Researcher: How does the starting minibinder sit on the bacterial ATP synthase epsilon chain?

Target: MNTFTLKITACDRVFYEGECVYLSFPGVDGSLGVMAHHQPMATAVENGEIKFRLPDGEERHVIVSDGMMNVENNRVDILAFSAERPDEIDIKAAERELEIAREQLQQKQSLIEYNLSSASMARAMARLSGARRLKSDDPL

Starting binder: SIDDDHLKEFLKEMIDILKSVKKNGSDPESIKKMFKSVIRVIKKMLKKDGIDDDEIFKLIDKIEKLL

Here is the predicted structure of the unmutated complex.
Amino acid sequence: MNTFTLKITACDRVFYEGECVYLSFPGVDGSLGVMAHHQPMATAVENGEIKFRLPDGEERHVIVSDGMMNVENNRVDILAFSAERPDEIDIKAAERELEIAREQLQQKQSLIEYNLSSASMARAMARLSGARRLKSDDPL
Amino acid sequence: SIDDDHLKEFLKEMIDILKSVKKNGSDPESIKKMFKSVIRVIKKMLKKDGIDDDEIFKLIDKIEKLL
């Protein structure tokens, strides 16, 4: 079985370190995948969901914000400001963050302020989408 | 609250990745933009939590000089 070493490190903890067979991440132009022995690459990871599959077939999910990824020597290192399981996300806090960002975007802003508000909205939307999808997978 | 020792290791890994980006990066400007965003968020967090660790700020300065 072809595996690579995956390490996902957030600002406050190492989220995951171990073997992996497949990873998908939100890239600049859409969702991209990484498998073992991928060519060297370093890229931004957009706010959103990373899915990765373990050698036993288990699929795991992590919601990341402000991330970057380095692929080299059959290792994938992901560094992100935040990395959360969907069930760790405080939905009420994420809803408040989204509302604040929406209000900021409704104001006339400099280009810098617009980019900051837009990033905050994207982060909040990714967190809410991840948390809500997992909870909606529960039996009715 | 953030563990100061873990934050120092996180910042050191950012430096290592930034050096690798200059070697292997497919879109250096978008990665520089992401690094700047992360540093800004970390600085805001440090101010909010009242963290005043000299080594943390030195590591941040080093990252900003590489950008």
């Amino acid at each position: 079985m072809n595996t690579f070493t995956l390490k996902i490190t957030a600002c406050d903890r190492v989220f995951y370190e171990g073997e992996c067979v497949y990873l998908s991440f939100p890239g600049v132009d859409g969702s991209l995948g990484v498998m073992a022995h991928h060519q060297p690459m370093a890229t931004a990871v957009e706010n959103g969901e990373i899915k990765f599959r373990l050698p036993d077939g288990e699929e795991r999910h992590v919601i990341v914000s402000d991330g970057m990824m380095n692929v080299e020597n059959n290792r994938v290192d992901i560094l992100a400001f935040s990395a959360e399981r969907p069930d760790e996300i405080d939905i009420k806090a994420a809803e408040r963050e989204l509302e604040i960002a929406r209000e900021q975007l409704q104001q006339k802003q400099s280009l810098i302020e617009y980019n900051l508000s837009s990033a905050s909205m994207a982060r909040a939307m990714a967190r809410l989408s991840g948390a809500r999808r997992l909870k909606s997978d529960d039996p009715l | 609250s953030i563990d100061d020792d873990h934050l120092k290791e996180f910042l050191k890994e950012m430096i290592d990745i930034l050096k690798s980006v200059k070697k292997n990066g497919s879109d250096p400007e978008s990665i520089k933009k992401m690094f700047k965003s992360v540093i800004r968020v970390i600085k805001k967090m440090l101010k909010k939590d009242g963290i005043d660790d000299d080594e943390i700020f030195k590591l941040i300065d080093k990252i900003e000089k590489l950008l």

Modeller: Every structure and outcome here is computed, not measured in an assay. The binder lays two helices against the target's strands. From the first, H6 hydrogen-bonds to the target's backbone around C11, while F10, M14 and I17 gather around target L79. From the second, I31, F35, V38 and I42 reach target A42, M68, D66 and F81, respectively.

Researcher: Each step changes the binder and is compared with the parent, the best design so far. What does I2T+F10K+I42V do?

Modeller: It is predicted to weaken binding greatly, leaving no reliable pose. The parent's F10 lies against target A10, C11 and L79, so putting a charge in that nonpolar spot is a plausible cause, though the other replacements may contribute.

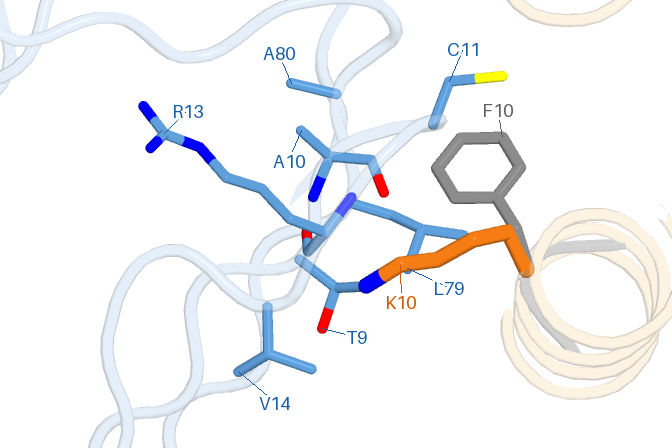
F10K with the variant laid onto the parent's pose, showing the old side chain in gray, the new in orange, and target residues including A10, C11 and L79 in blue. These views use one predicted model apiece and draw its polar contacts as dashes; the text follows the consensus of the predictions, so the two can differ.

Researcher: And H6Y+I17V+I31D?

Modeller: The calculation strongly disfavors it and cannot place the binder confidently. Tyrosine may not reproduce H6's hydrogen bonds, valine shortens the reach toward target M68, and aspartate brings charge near target A42. Any of these could matter.

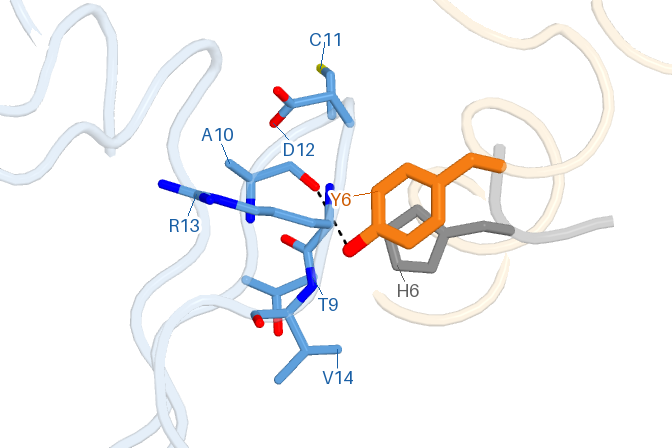
H6Y beside target A10, C11, D12 and R13.

Researcher: What about F10Y+V21A?

Modeller: This is a better predicted binder and becomes the parent. Y10 keeps its ring against target C11 and L79 and adds a hydrogen bond to the backbone of target A80. Position 21 only grazes target A42, before and after. Neither replacement can be credited alone.

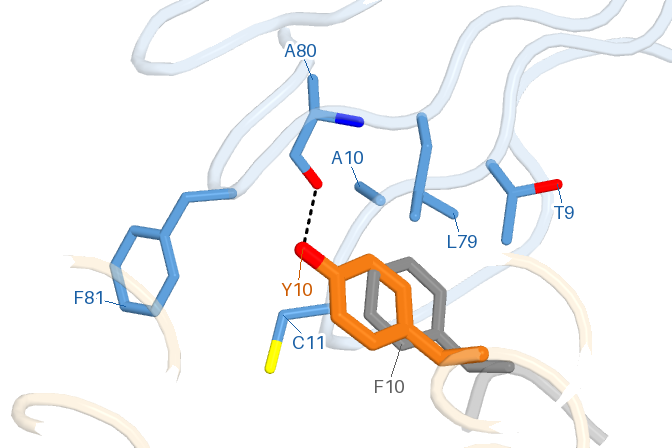
F10Y beside target C11, L79 and A80.

Researcher: How does E13Q+V41K fare?

Modeller: It is expected to enhance affinity, and both replacements carry forward. Q13 gives up a salt bridge with target K7 but stays against target L79. On the second helix, K41 keeps valine's contact with target F81 and forms a salt bridge with target D66, which may outweigh the loss.

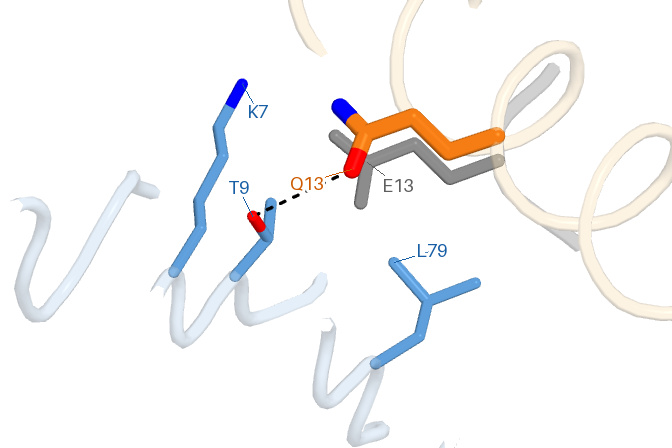
E13Q beside target K7, T9 and L79.

Researcher: Q13W+K41N?

Modeller: The pair is predicted to be damaging, so the parent stays. W13 leaves target L79 for target K7 and D77. N41 hydrogen-bonds to target D66, but a neutral amide cannot supply the charge pairing, a possible cost.

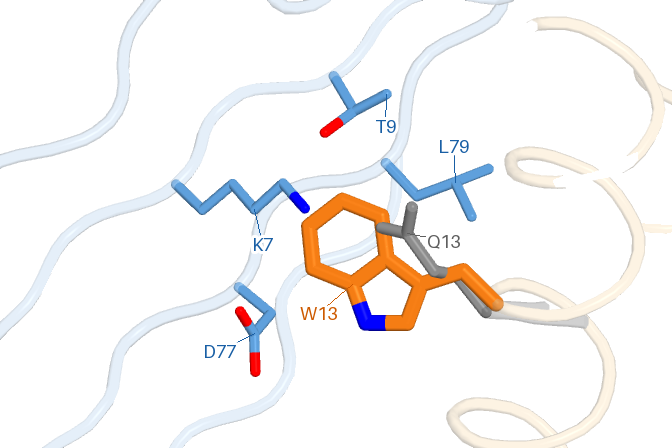
Q13W beside target K7, D77 and L79.

Researcher: What happens with S26N+S30D?

Modeller: Predicted binding hardly changes, and neither is kept. Loop position 26 loses its hydrogen bond to the backbone of target A42, while position 30 remains at the fringe near target A44. That bond seems dispensable.

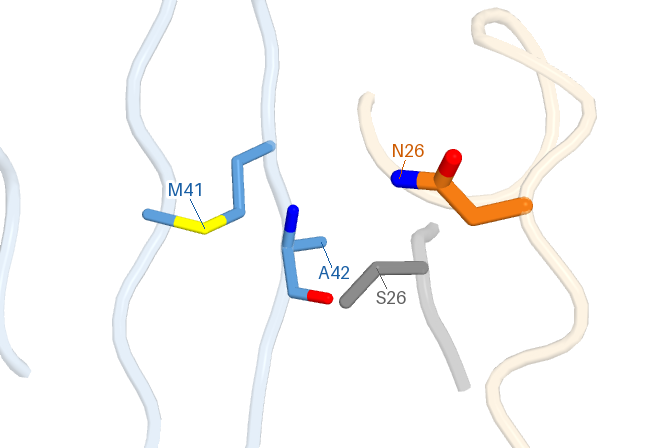
S26N beside target M41 and A42, with the old binder laid onto the new pose.

Researcher: And Q13L+V38I?

Modeller: It is predicted to be tolerated, without displacing the parent. L13 retains target L79 and also touches target D77, while the larger I38 extends from target D66 to F81. The extra packing brings no evident gain.

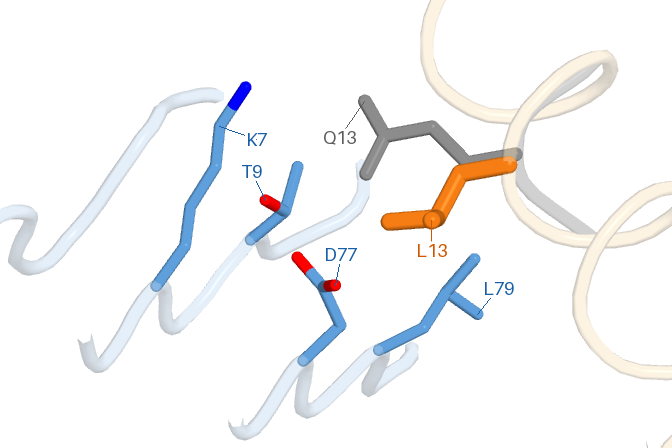
Q13L beside target D77 and L79.

Researcher: What about Y10V+M14Y?

Modeller: This is a poorer predicted binder. V10 holds only target C11, losing the ring's contacts with target A10, L79 and A80. Y14 touches target L79 just as methionine does, so a neighboring ring apparently cannot compensate.

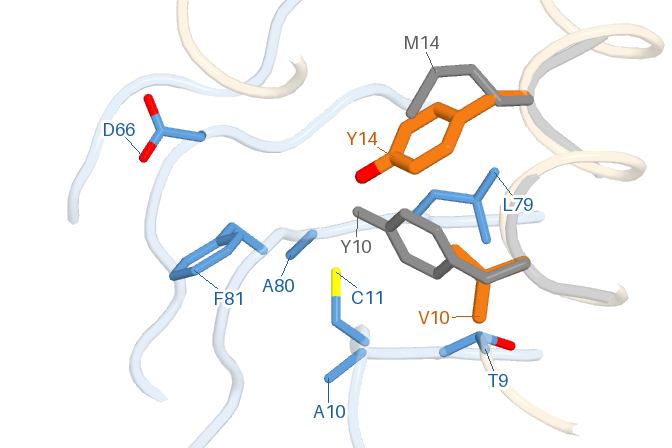
Y10V+M14Y beside target A10, C11, L79 and A80.

Researcher: How does I17M+V38I do?

Modeller: The calculation favors it, making it the parent. The longer, flexible M17 keeps target M68, N70 and L79 and adds M69, while I38 again reaches target F81. Binder S20 loses its hydrogen bonds to target N70 and E72. Since V38I brings no gain alongside Q13L, methionine is the likelier contributor, though it is not tested alone.

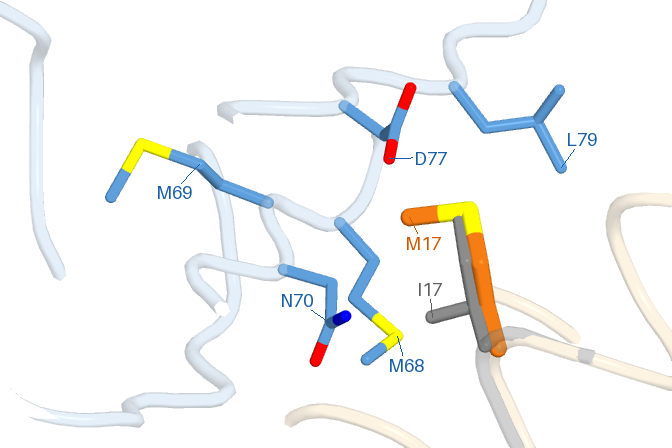
I17M beside target M68, M69, N70 and L79.

Researcher: Q13R+F35M?

Modeller: Affinity is expected to stay about level, so the parent stands. R13 forms a salt bridge with target D77 but sits near the positive target K7, and these effects may cancel. M35 keeps phenylalanine's contact with target M68 and adds G67.

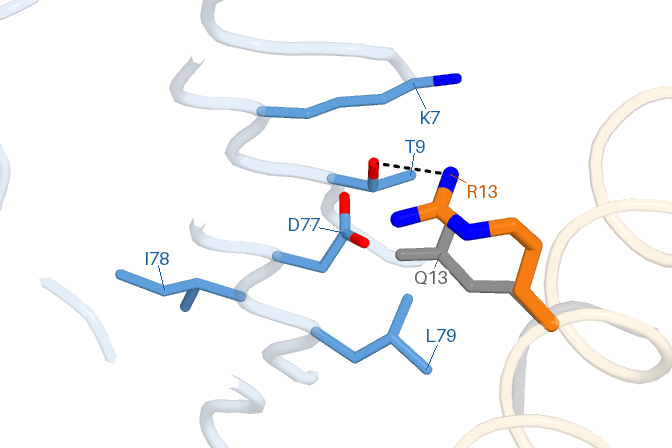
Q13R beside target K7, T9 and D77.

Researcher: And Q13K+M17F?

Modeller: Together they are predicted to weaken binding. K13 meets the same mixed charges as arginine and loses glutamine's hydrogen bond to target T9. F17 gains target A42 but loses L79, suggesting that a rigid ring fits less well here.

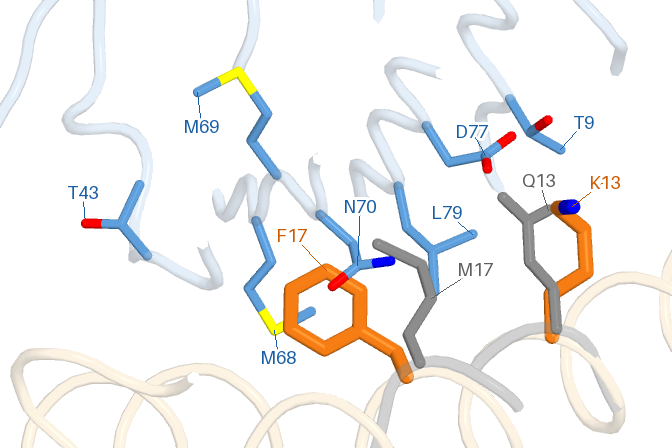
Q13K+M17F beside target T9, M68, D77 and L79.

Researcher: What does Y10F+S26G do?

Modeller: It makes little predicted difference and is not adopted. F10 keeps the ring's packing without the hydrogen bond to target A80, and G26 loses a backbone hydrogen bond with target A42. The ring at position 10 appears to matter more than its hydroxyl.

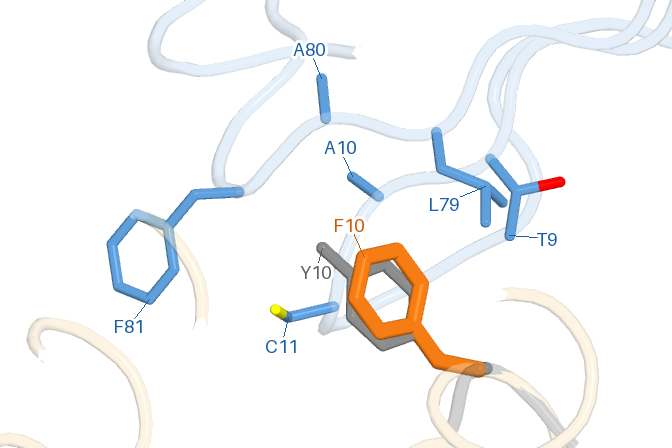
Y10F beside target C11, L79 and A80.

Researcher: What about Y10V+A21L?

Modeller: That is expected to reduce affinity. V10 touches target C11 and L79 but loses T9, A10 and A80, while position 21 trades target M68 for A42. Both valine variants fall behind, which points to the missing ring.

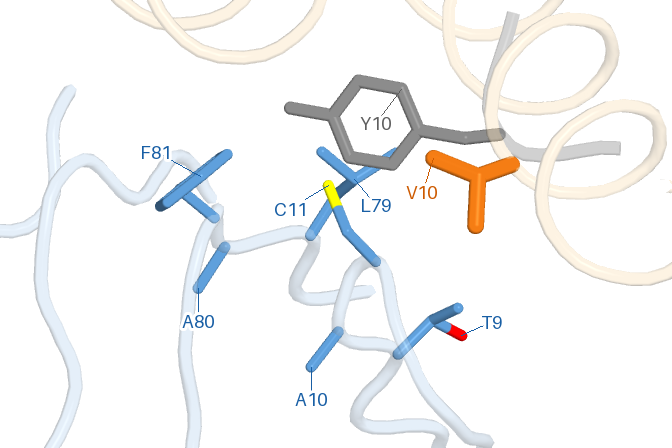
Y10V beside target A10, C11, L79 and A80.

Researcher: Y10F+F35P?

Modeller: The calculation is indifferent, and the parent remains. F10 again preserves the packing, and P35 still touches target M68. Proline usually strains a helix, so I would treat this tolerance cautiously.

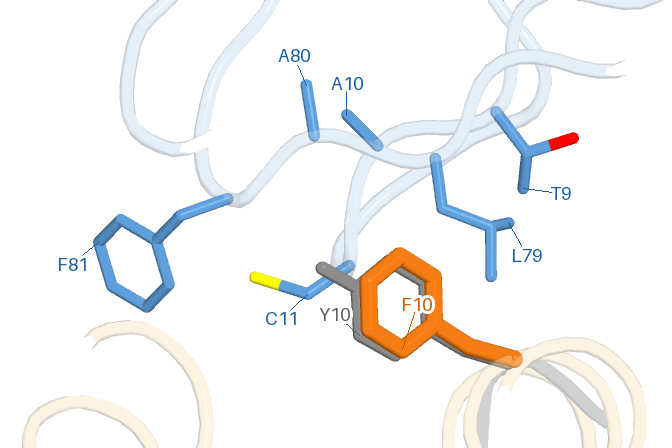
Y10F beside target T9, C11 and A80.

Researcher: How does N24L+F35V+S37R fare?

Modeller: It is predicted to be advantageous and becomes the parent. L24 packs against target P40, M41 and A42, giving up a backbone hydrogen bond with A42. R37 turns serine's hydrogen bond with target D66 into a salt bridge. V35 barely reaches target M68, which binder L18 now contacts. The nonpolar packing and charge pairing could both help, but their shares are unknown.

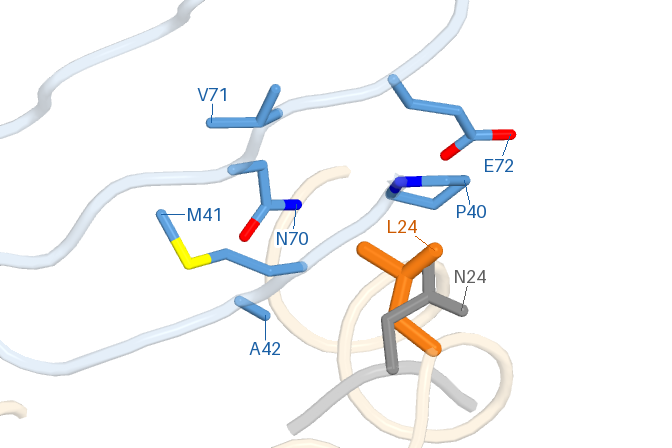
N24L beside target P40, M41 and A42.

Researcher: And S26M+M34A+K65D?

Modeller: No clear change in affinity is predicted, so none is kept. M26 loses the hydrogen bond to target A42, and A34 gives up most of methionine's packing around target A44, E46, D66 and G67. Position 65, on the third helix, makes no lasting target contact either way.

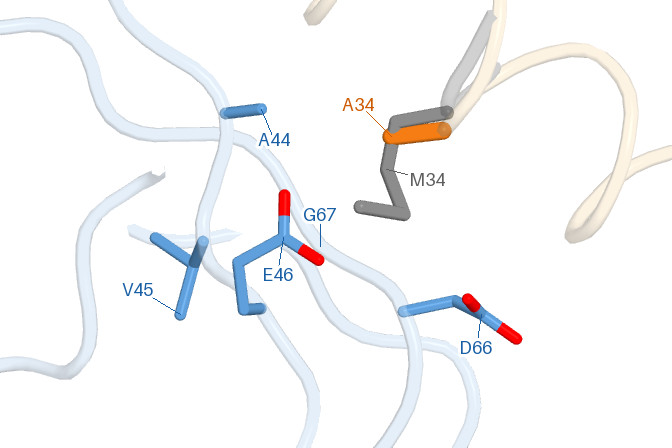
M34A beside target A44, E46, D66 and G67.

Researcher: What about S26Q+M34A?

Modeller: This too is predicted to be tolerated, leaving the parent in place. Q26 rests against target M41 instead of bonding to A42, and A34 again withdraws from the surface. The contacts do not explain why that loss costs so little.

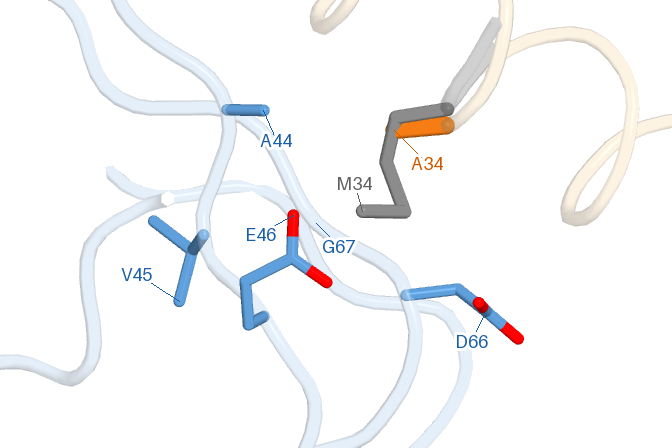
M34A beside target A44, D66 and G67.

Researcher: Which design is best overall?

Modeller: The one carrying F10Y+E13Q+I17M+V21A+N24L+F35V+S37R+V38I+V41K, a far better predicted binder than the start, with a confidently modelled interface.

Final binder: SIDDDHLKEYLKQMIDMLKSAKKLGSDPESIKKMVKRIIRKIKKMLKKDGIDDDEIFKLIDKIEKLL

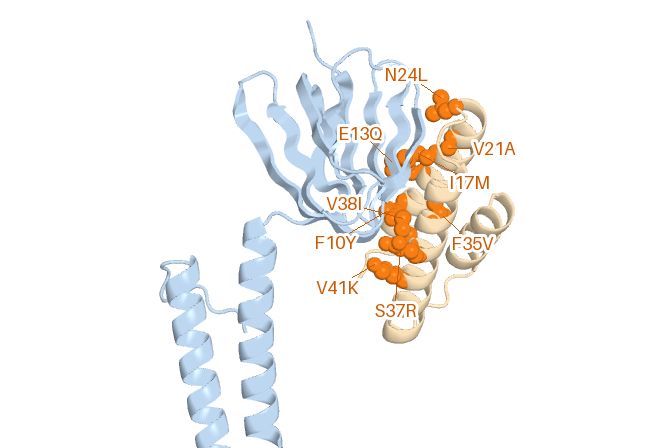
The whole final complex, with the target in pale blue, the binder in pale orange, and side chains that differ from the start as orange spheres.

Researcher: What does this target want from a binder?

Modeller: The predictions favor an aromatic ring at binder position 10, tyrosine or phenylalanine, against target A10, C11, L79 and A80. They favor methionine at 17 across target M68, N70 and L79, leucine at 24 near target P40, and positive side chains at 37 and 41 around target D66. H6 along the target's backbone and nonpolar residues at 14, 31, 38 and 42 persist in the best design, while positions 26, 34 and 35 appear permissive. Position 13 accepts glutamine, leucine or arginine.

Because the replacements come in groups, these preferences are inferences. The clearest thing to avoid is losing the ring at 10. Tryptophan or lysine at 13, phenylalanine at 17, asparagine at 41, tyrosine at 6 and aspartate at 31 also merit caution, since each appears only in a poorer predicted binder.